Reading the interface of a minibinder for a bacterial tRNA deaminase

A patch of protein that mixes oily side chains with acidic and basic ones poses a problem of compromise. A partner gains by covering the oily groups, but any charge it covers along the way loses water and needs something in return. The site here is such a patch, on a bacterial tRNA-specific adenosine deaminase, and the partner is a helical minibinder of 77 residues.

Target sequence: MKQFFMKLALEEAKKALETGDVPIGCVITYRGEVIAKDHNRVEEFSDPTAHAEILAISTAGRKIGVKNLRECEIYVTLEPCPMCAGAIALAGFKKLYFGAFNLKHGAVANRFFIAEEYKIPWEHIPCKECENLLKEFFKGVRKGEF

Starting binder sequence: NKERQLKNLLAAVLSFLSLLEDEDDEEEIEEILEIFEERAEELGEDAEKVAKKIRAAVEADPGGIRKTVKAFEKALQ

Predicted starting complex, target first:
Amino acid sequence: MKQFFMKLALEEAKKALETGDVPIGCVITYRGEVIAKDHNRVEEFSDPTAHAEILAISTAGRKIGVKNLRECEIYVTLEPCPMCAGAIALAGFKKLYFGAFNLKHGAVANRFFIAEEYKIPWEHIPCKECENLLKEFFKGVRKGEF
Amino acid sequence: NKERQLKNLLAAVLSFLSLLEDEDDEEEIEEILEIFEERAEELGEDAEKVAKKIRAAVEADPGGIRKTVKAFEKALQ
Repeated sequence: MKQFFMKLALEEAKKALETGDVPIGCVITYRGEVIAKDHNRVEEFSDPTAHAEILAISTAGRKIGVKNLRECEIYVTLEPCPMCAGAIALAGFKKLYFGAFNLKHGAVANRFFIAEEYKIPWEHIPCKECENLLKEFFKGVRKGEF
Repeated sequence: NKERQLKNLLAAVLSFLSLLEDEDDEEEIEEILEIFEERAEELGEDAEKVAKKIRAAVEADPGGIRKTVKAFEKALQ
């Protein structure tokens, strides 16, 4: 089931390419069912906070209510940044999964350790497609294609 | 725990390096090595030794970045 939800997050991530956004996707589950999904929309919305995680959490919160997110699990194709890791921690998620490490801006696995500080269990689900999708996007940006 | 933090940092560094191509990504490879060295300094002497070994291995065989990464991934196990 974990790999299935990470694949759904990956499919969501691909949609961000349609608007020139960094291809990051997020899926939130409640009792094994998807209740929210979104992708990075920073360029689409002209909003530097419109990360996949923030948008998906907002949707789930409206559907269930903020303090009920403790029964939810969150799947993200890229290790959350400090903003998103903080949002995940304060929402009280049961568990965080991510597909690719975020060496430069990650706040979970190798720096800041925000999930650990707030007692949010987390697990890395290796996802080569998640990694390759990001590599190809940034390769295009460096060469001026995006 | 510094040992666990080093293992996660190393896994992240190796994951990023495995996505790069030696000739097209030289600047990105250098940036990743610099990030690792900076973060390793914060973790202590053992982490710094690992960072030096990885830089030396990458520089010794710049055309074989993926082979180098694979060797370090195996040693991490």

All structures and outcomes here are computed by a predictive model rather than measured. Each variant is compared with the baseline, the best design up to that point, and every change is made in the binder.

At the start, the binder's first helix lies across the target's F101, L103 and F113, with salt bridges or hydrogen bonds to the target's E116, K128 and E131. Its second helix meets the target loop running from L103 to R111.

With L9V, D25E, R39F and E42A, does the binder become less sticky toward the target? Yes, it is predicted to be far less sticky. In the baseline, the binder's L9 rests against the target's N110. On the second helix, R39 hydrogen-bonds to the target's N110 and L103 backbone, while E42 pairs with the target's R111. Phenylalanine and alanine cannot supply those polar interactions, which may explain the loss more readily than the change at D25, a loop residue that only grazes the target. The variant has no reliable placement, so its own contacts are unknown.

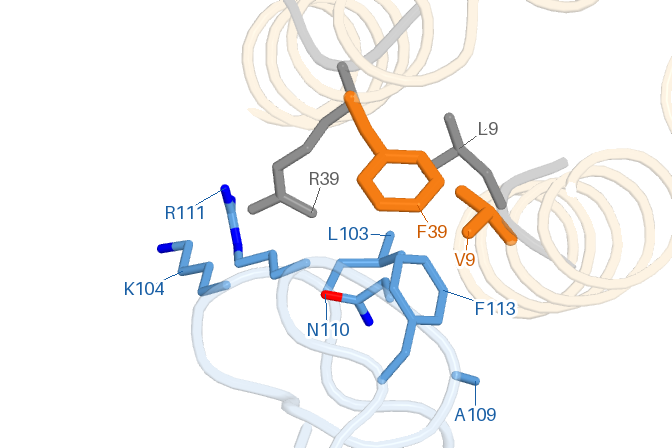
R39F and L9V near the target's L103, N110 and R111, with old side chains gray, new ones orange and target residues blue. In every panel, a dashed line is a polar contact in that particular model; the text goes by what most predictions agree on, which may be fewer bonds.

What happens to binding when the binder carries L9M, L19F and I35F? It probably deteriorates sharply, and the model cannot settle on a complex. The original side chains all touch the target: L9 at N110, L19 at E131 and K135, and I35 at L103 and K104. The replacements remain hydrophobic but differ in length and shape, so poor fit is a possible cause, though it cannot be traced to one position.

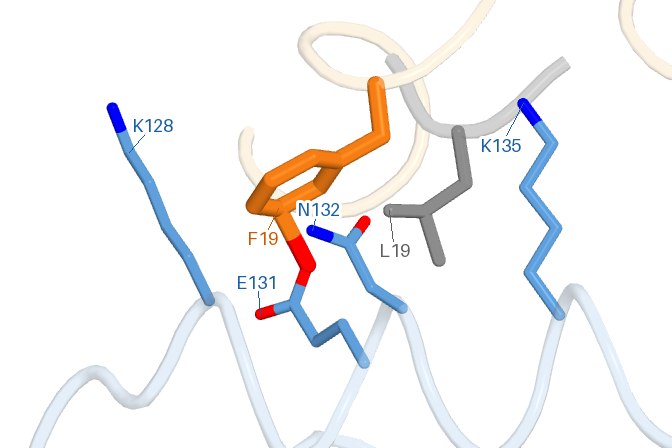
L19F beside the target's K128, E131 and K135.

Would L9P, S18N and R66H make the binder better? Probably not; it looks much worse, with no dependable binding geometry. Proline lacks the backbone NH that a helix needs, and at position 9 it probably distorts the binder's first helix. S18N also alters the group that hydrogen-bonds to the target's K128, whereas R66, on the fourth helix, has no lasting contact to lose.

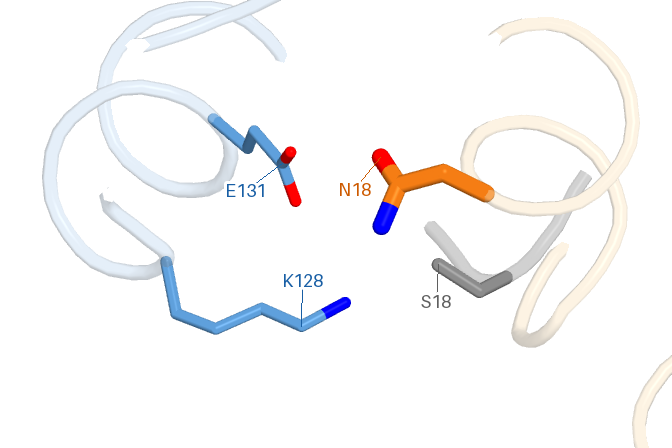
S18N near the target's K128 and E131, with the variant overlaid on the baseline's pose.

Do Q5R, A11Y and F16K confer improved recognition of the target? Yes, predicted recognition improves. All lie on the binder's first helix. R5 keeps glutamine's contact with the target's F113 and adds salt bridges to E116 and E117. Y11 still touches the target's F101, but now also lies against H124 and hydrogen-bonds to it. K16 retains phenylalanine's contacts with the target's F101 and L103, while adding a hydrogen bond to the F101 backbone and a salt bridge to E131.

Lysine and arginine have hydrocarbon stems and charged tips, which plausibly suits oily residues bordered by acids. The credit cannot be divided, and some contacts disappear, including the hydrogen bond from the binder's S15 to the target's E131. This variant becomes the baseline.

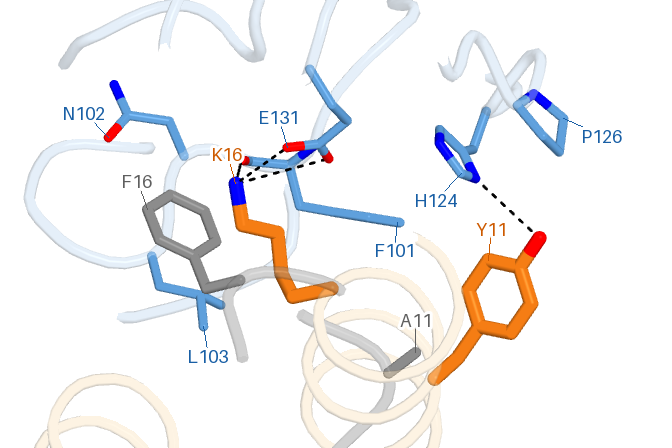
F16K and A11Y among the target's F101, L103, H124 and E131.

Could R5K, L19R and E27F cost the binder some of its grip? Yes, the modelled grip loosens. The binder's K5 still reaches the target's F113 and E117 but loses E116, perhaps because lysine's compact tip spans neighboring acids less well than arginine's broad one. R19 keeps leucine's contact with the target's E131 but gives up K128, whose charge it shares. Position 27 makes no steady contact before or after.

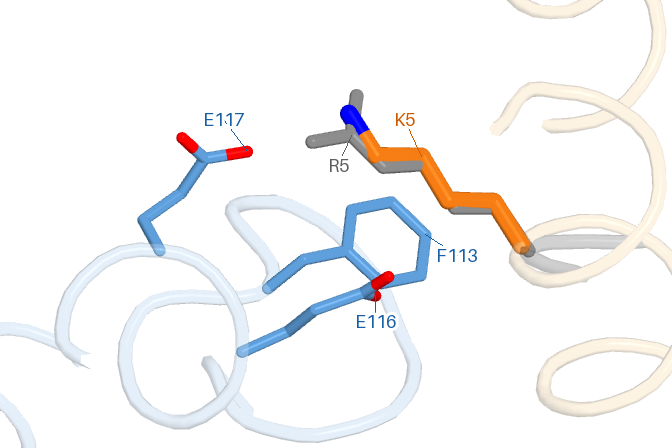
R5K beside the target's F113, E116 and E117.

With E27D, R39K and R66L, does the binder become less sticky? Yes, the prediction is less sticky. The binder's K39 remains close to the target's positively charged R111, but loses arginine's hydrogen bonds to the target's N110 and to the backbone of L103 and K104. It seems to keep the cost of the charge without the compensation. Position 27 stays out of contact. R66L removes a like-charge approach to the target's K128, and the binder's D24 gains a salt bridge to K139, but these do not rescue the variant.

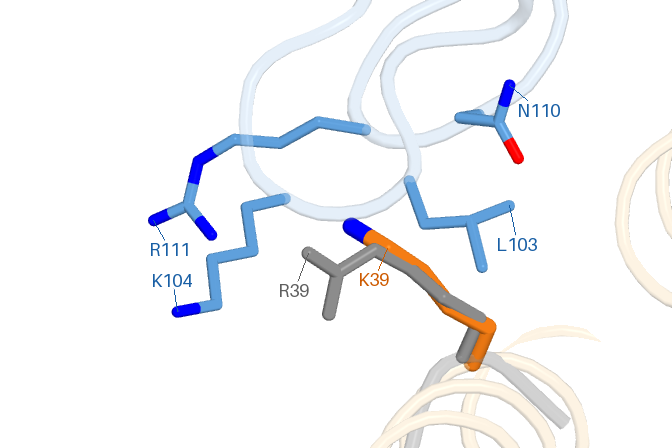
R39K beside the target's L103, K104, N110 and R111.

What happens to binding with R5M, A12G and L19G? It probably deteriorates severely, and no trustworthy arrangement emerges. Methionine cannot form the salt bridges that the binder's R5 makes with the target's E116 and E117. The glycines strip away side chains that touch the target, A12 at F101 and L19 at K128 and E131. Glycine also favors flexibility, so the first helix itself may be less stable.

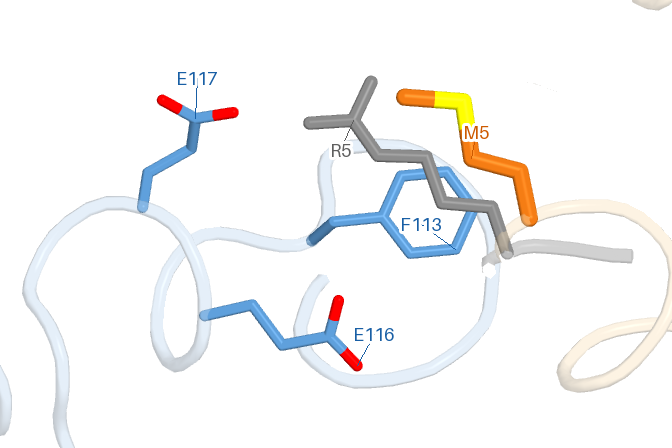
R5M near the target's F113, E116 and E117.

Would N1R, E27I and E31P make the binder better? Probably not; it looks far worse, and its position on the target becomes uncertain. In the baseline, the binder's N1 hydrogen-bonds to the target's E116, E31 pairs with the target's K104, and E27 has no steady partner. Arginine near E116 looks reasonable in isolation, but any benefit could be hidden by a proline that removes a charge and probably disrupts the second helix.

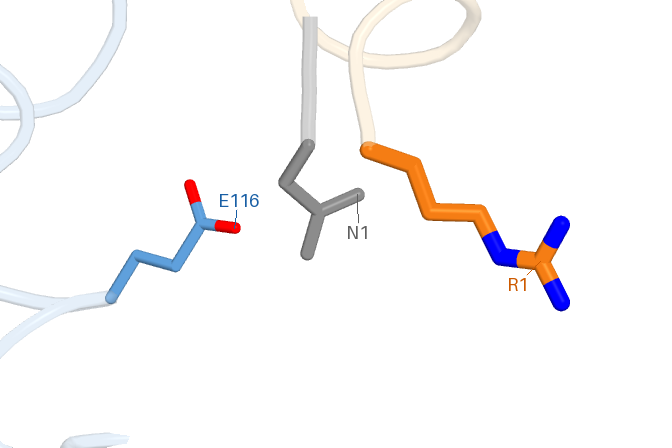
N1R near the target's E116.

Do E23D, I35D and R39N confer improved recognition? Yes, recognition is predicted to improve. The binder's N39 keeps a hydrogen bond to the target's L103 backbone and rests against N110, without placing a positive charge beside R111. Of the replacements tried here, asparagine alone is both neutral and able to hydrogen-bond, which may be what this loop prefers.

The binder's D35 touches the target's L103 and K104 as isoleucine did. An acid may suit this basic neighborhood, although it forms no salt bridge here. D23, in a loop, stays out of contact. The binder also loses the salt bridges from E31 to the target's K104 and from E42 to R111, so the contacts explain the gain only partly. These changes join the baseline.

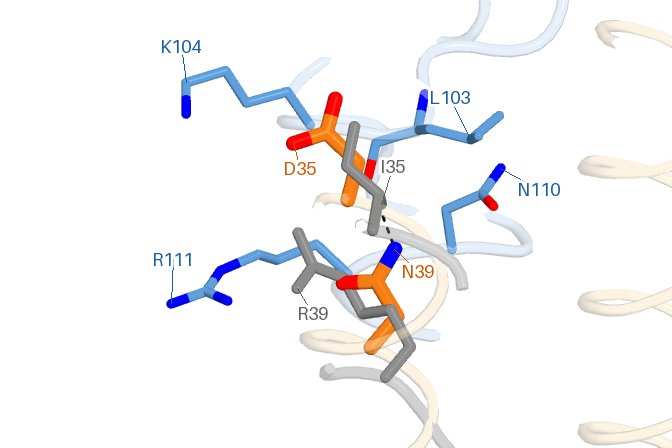
R39N and I35D against the target's L103, K104, N110 and R111.

Could S15T, K16V and D35L cost the binder some of its grip? Yes, the computed grip weakens. The binder's T15 touches the target's F101 as serine did, and L35 keeps the contacts with L103 and K104. The clearest difference is at position 16, where valine reaches only the target's L103, giving up the F101 contacts and the E131 salt bridge. The binder's N39 also trades its hydrogen bond to the L103 backbone for one to the R111 backbone. Losing lysine's reach and charge is the likeliest explanation.

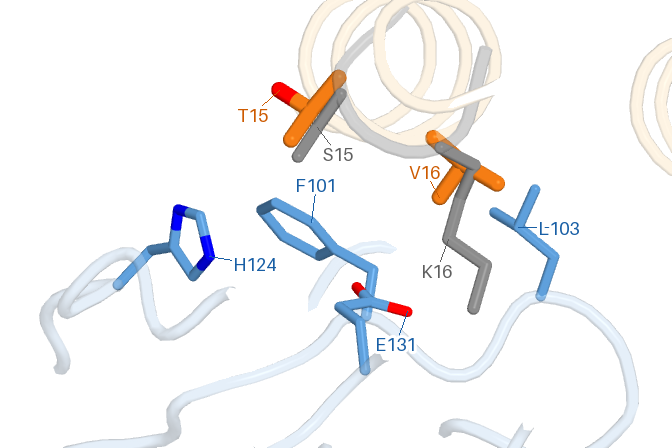
K16V and S15T near the target's F101, L103 and E131.

With L9F, A12G and E38D, does the binder become less sticky? Yes, much less so in the prediction. The binder's F9, although larger than leucine, only brushes the target's A109 and N110. G12 barely reaches the target's F101, against which alanine sat, and the shorter D38 loses glutamate's salt bridge to R111. A new salt bridge from the binder's D35 to the target's K104 does not make up the difference. Close fit appears to matter more than keeping the same class of side chain.

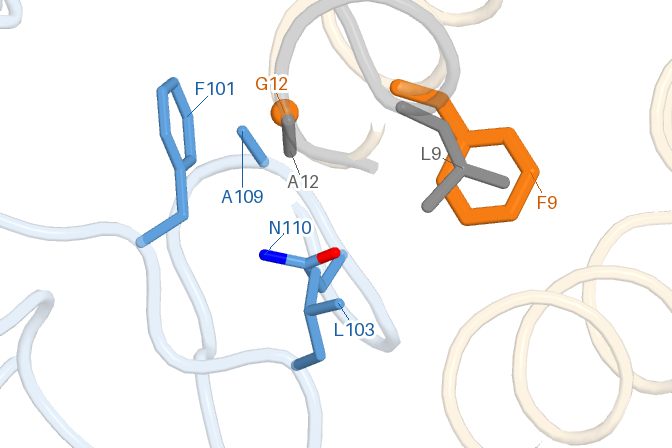
A12G and L9F near the target's F101, L103, A109 and N110.

What happens to binding with R4L, L10I and E28A? It probably falls steeply, with no convincing complex to inspect. The binder's R4 pairs with the target's E116, and E28, on the second helix, lies along the target's K135 and pairs with it. Neither replacement can do so. Since L10 has no steady target contact, the missing charges are the natural suspects.

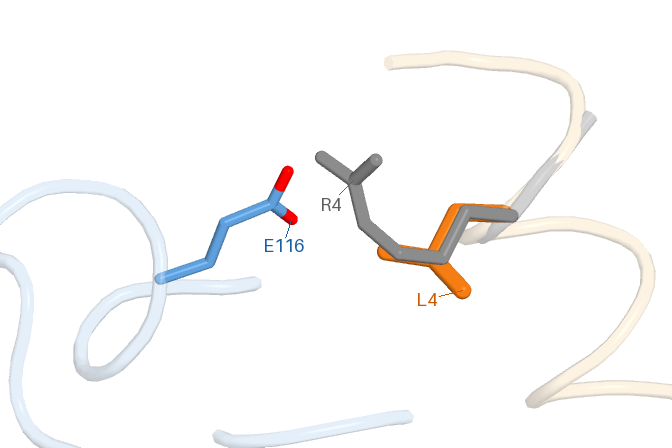
R4L near the target's E116, with the variant overlaid on the baseline's pose.

Would D25H, E28I and F36Y make the binder better? Probably not; it looks far worse. The binder's I28 loses both the close contact and the salt bridge with the target's K135. Positions 25 and 36, which only skim the target's K135 and L103 respectively, lose even that. The binder's D24 picks up a salt bridge to K135, but the variant still fares badly. This second loss of E28 strengthens the case for an acid there, without isolating its effect.

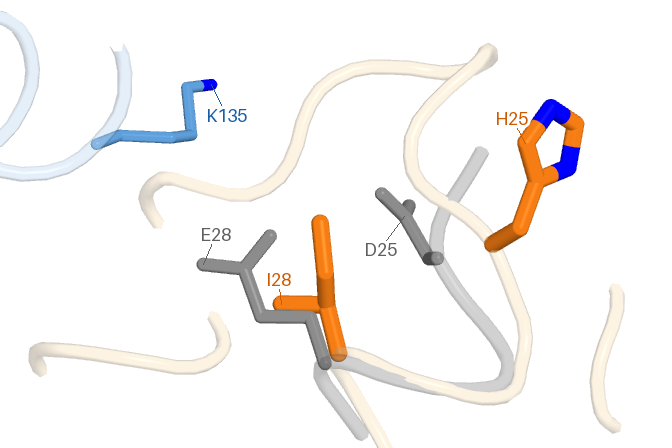
E28I and D25H near the target's K135.

Do R4E, Y11P and L19Y confer improved recognition? No, predicted recognition worsens greatly, and the binder finds no reliable seat. R4E turns the partner of the target's E116 into a like charge. Y11P removes the ring that touches the target's F101 and H124 and puts proline within the first helix. Either could dominate, so little can be learned about tyrosine replacing L19 beside the target's K128 and E131.

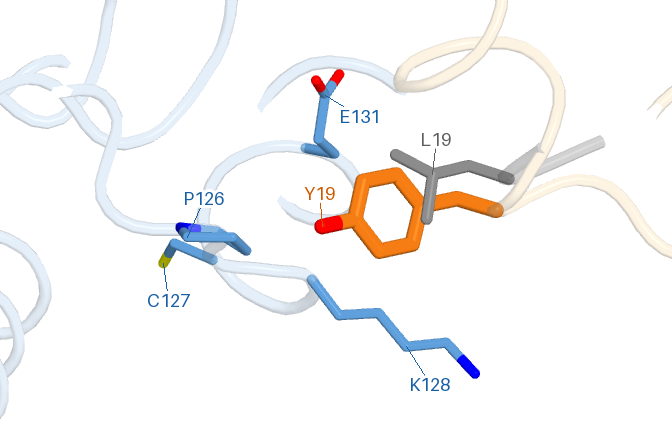
L19Y near the target's P126, K128 and E131.

Could I32L, D35N and F36Q cost the binder some of its grip? Yes, the predicted grip loosens drastically, leaving the complex poorly defined. All three positions face the target's L103 from the second helix, F36 only distantly, and D35 also touches K104. The changes reshape one side chain, remove a charge and replace an aromatic ring with an amide. They may disturb this patch or the binder's own folding, but the baseline contacts do not explain so large a drop.

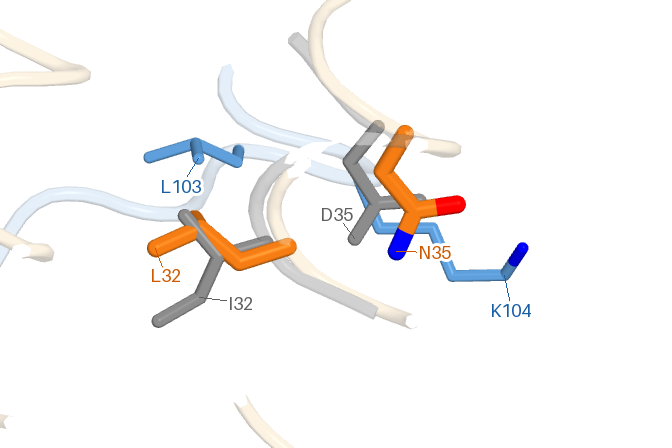
D35N and I32L near the target's L103 and K104, with the variant overlaid on the baseline's pose.

With N8Y, L19Y, F36Y and K70E, does the binder become less sticky? No, it is predicted to become stickier. Where the binder's N8 touches only the target's W122, Y8 also covers A109 and F113. The neighboring L9 gains contact with F113, while the binder's L43 loses it. Y19 lies against the target's K128 and E131 as leucine did, Y36 only grazes L103, and E70 stays clear of the target.

An aromatic ring filling out the hydrophobic patch at position 8 is the most visible explanation, though it is not tested alone. L19Y and F36Y each appear earlier in much poorer variants, which shows how easily companion changes can obscure a substitution. This variant becomes the baseline.

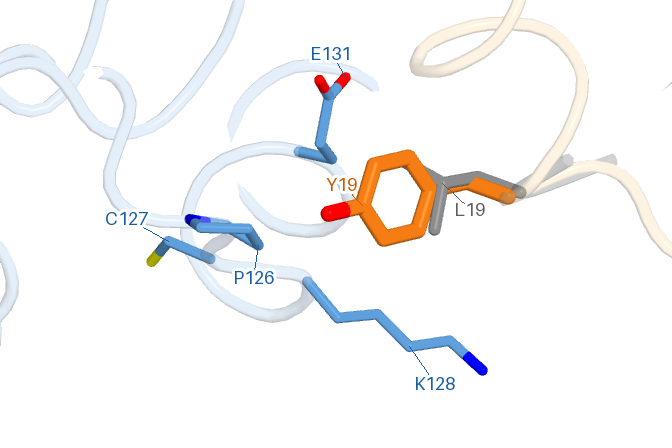
L19Y beside the target's P126, K128 and E131.

What happens to binding with K16M, Y19F and E21K? It probably deteriorates. The binder's M16 still rests against the target's F101 and L103, but loses the backbone hydrogen bond and the salt bridge to E131. F19 keeps tyrosine's contacts, while K21 abandons glutamate's salt bridge to the target's K128. The binder's V13 also slips away from the target's L103. As with valine, hydrophobic contact at position 16 seems an incomplete substitute for lysine, although the charge reversal at 21 may share the blame.

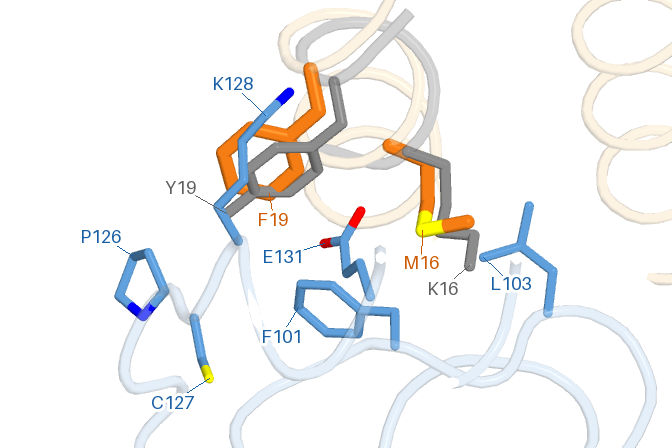
K16M and Y19F among the target's F101, L103, K128 and E131.

The best design overall carries Q5R, N8Y, A11Y, F16K, L19Y, E23D, I35D, F36Y, R39N and K70E. It is predicted to bind far better than the starting design, with a confidently modelled interface.

Final binder sequence: NKERRLKYLLYAVLSKLSYLEDDDDEEEIEEILEDYEENAEELGEDAEKVAKKIRAAVEADPGGIRKTVEAFEKALQ

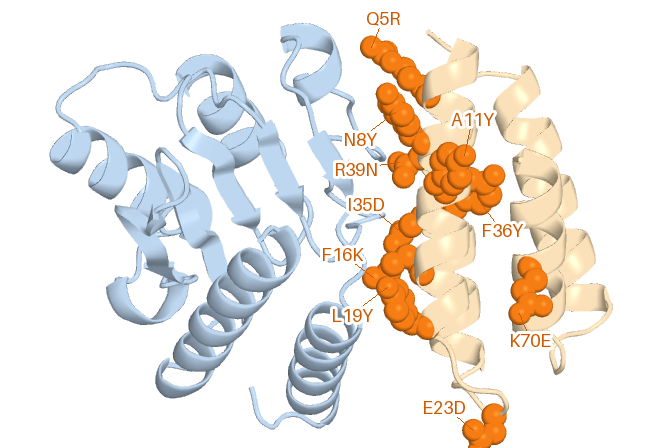
The final complex, with the target pale blue, the binder pale orange and side chains that differ from the start shown as orange spheres.

The predictions favor a first helix that covers the target's hydrophobic residues while answering the charges around them. That means arginines at binder positions 4 and 5 for the target's E116 and E117, an aromatic ring at 8 over A109, F113 and W122, and leucine at 9. Small A12 and S15 sit against the target's F101, V13 meets L103, and lysine at 16 joins both to E131. Tyrosine at 19 fits beside the target's K128 and E131. Y11 arrives in an improved variant, but is not among the final model's main contacts.

From the following loop and second helix, the predictions favor acids facing the target's basic residues: E21 for K128, E28 for K135, E27 and E31 for R142, D35 near K104, and E38 for R111. A neutral hydrogen-bonding side chain at 39 appears to suit the target's L103 backbone. Since the changes always come in groups, these preferences remain inferences. The predictions argue against proline or glycine within the contacting helices, a purely hydrophobic residue at 16, and removing or reversing the charges at 4, 5 and 28.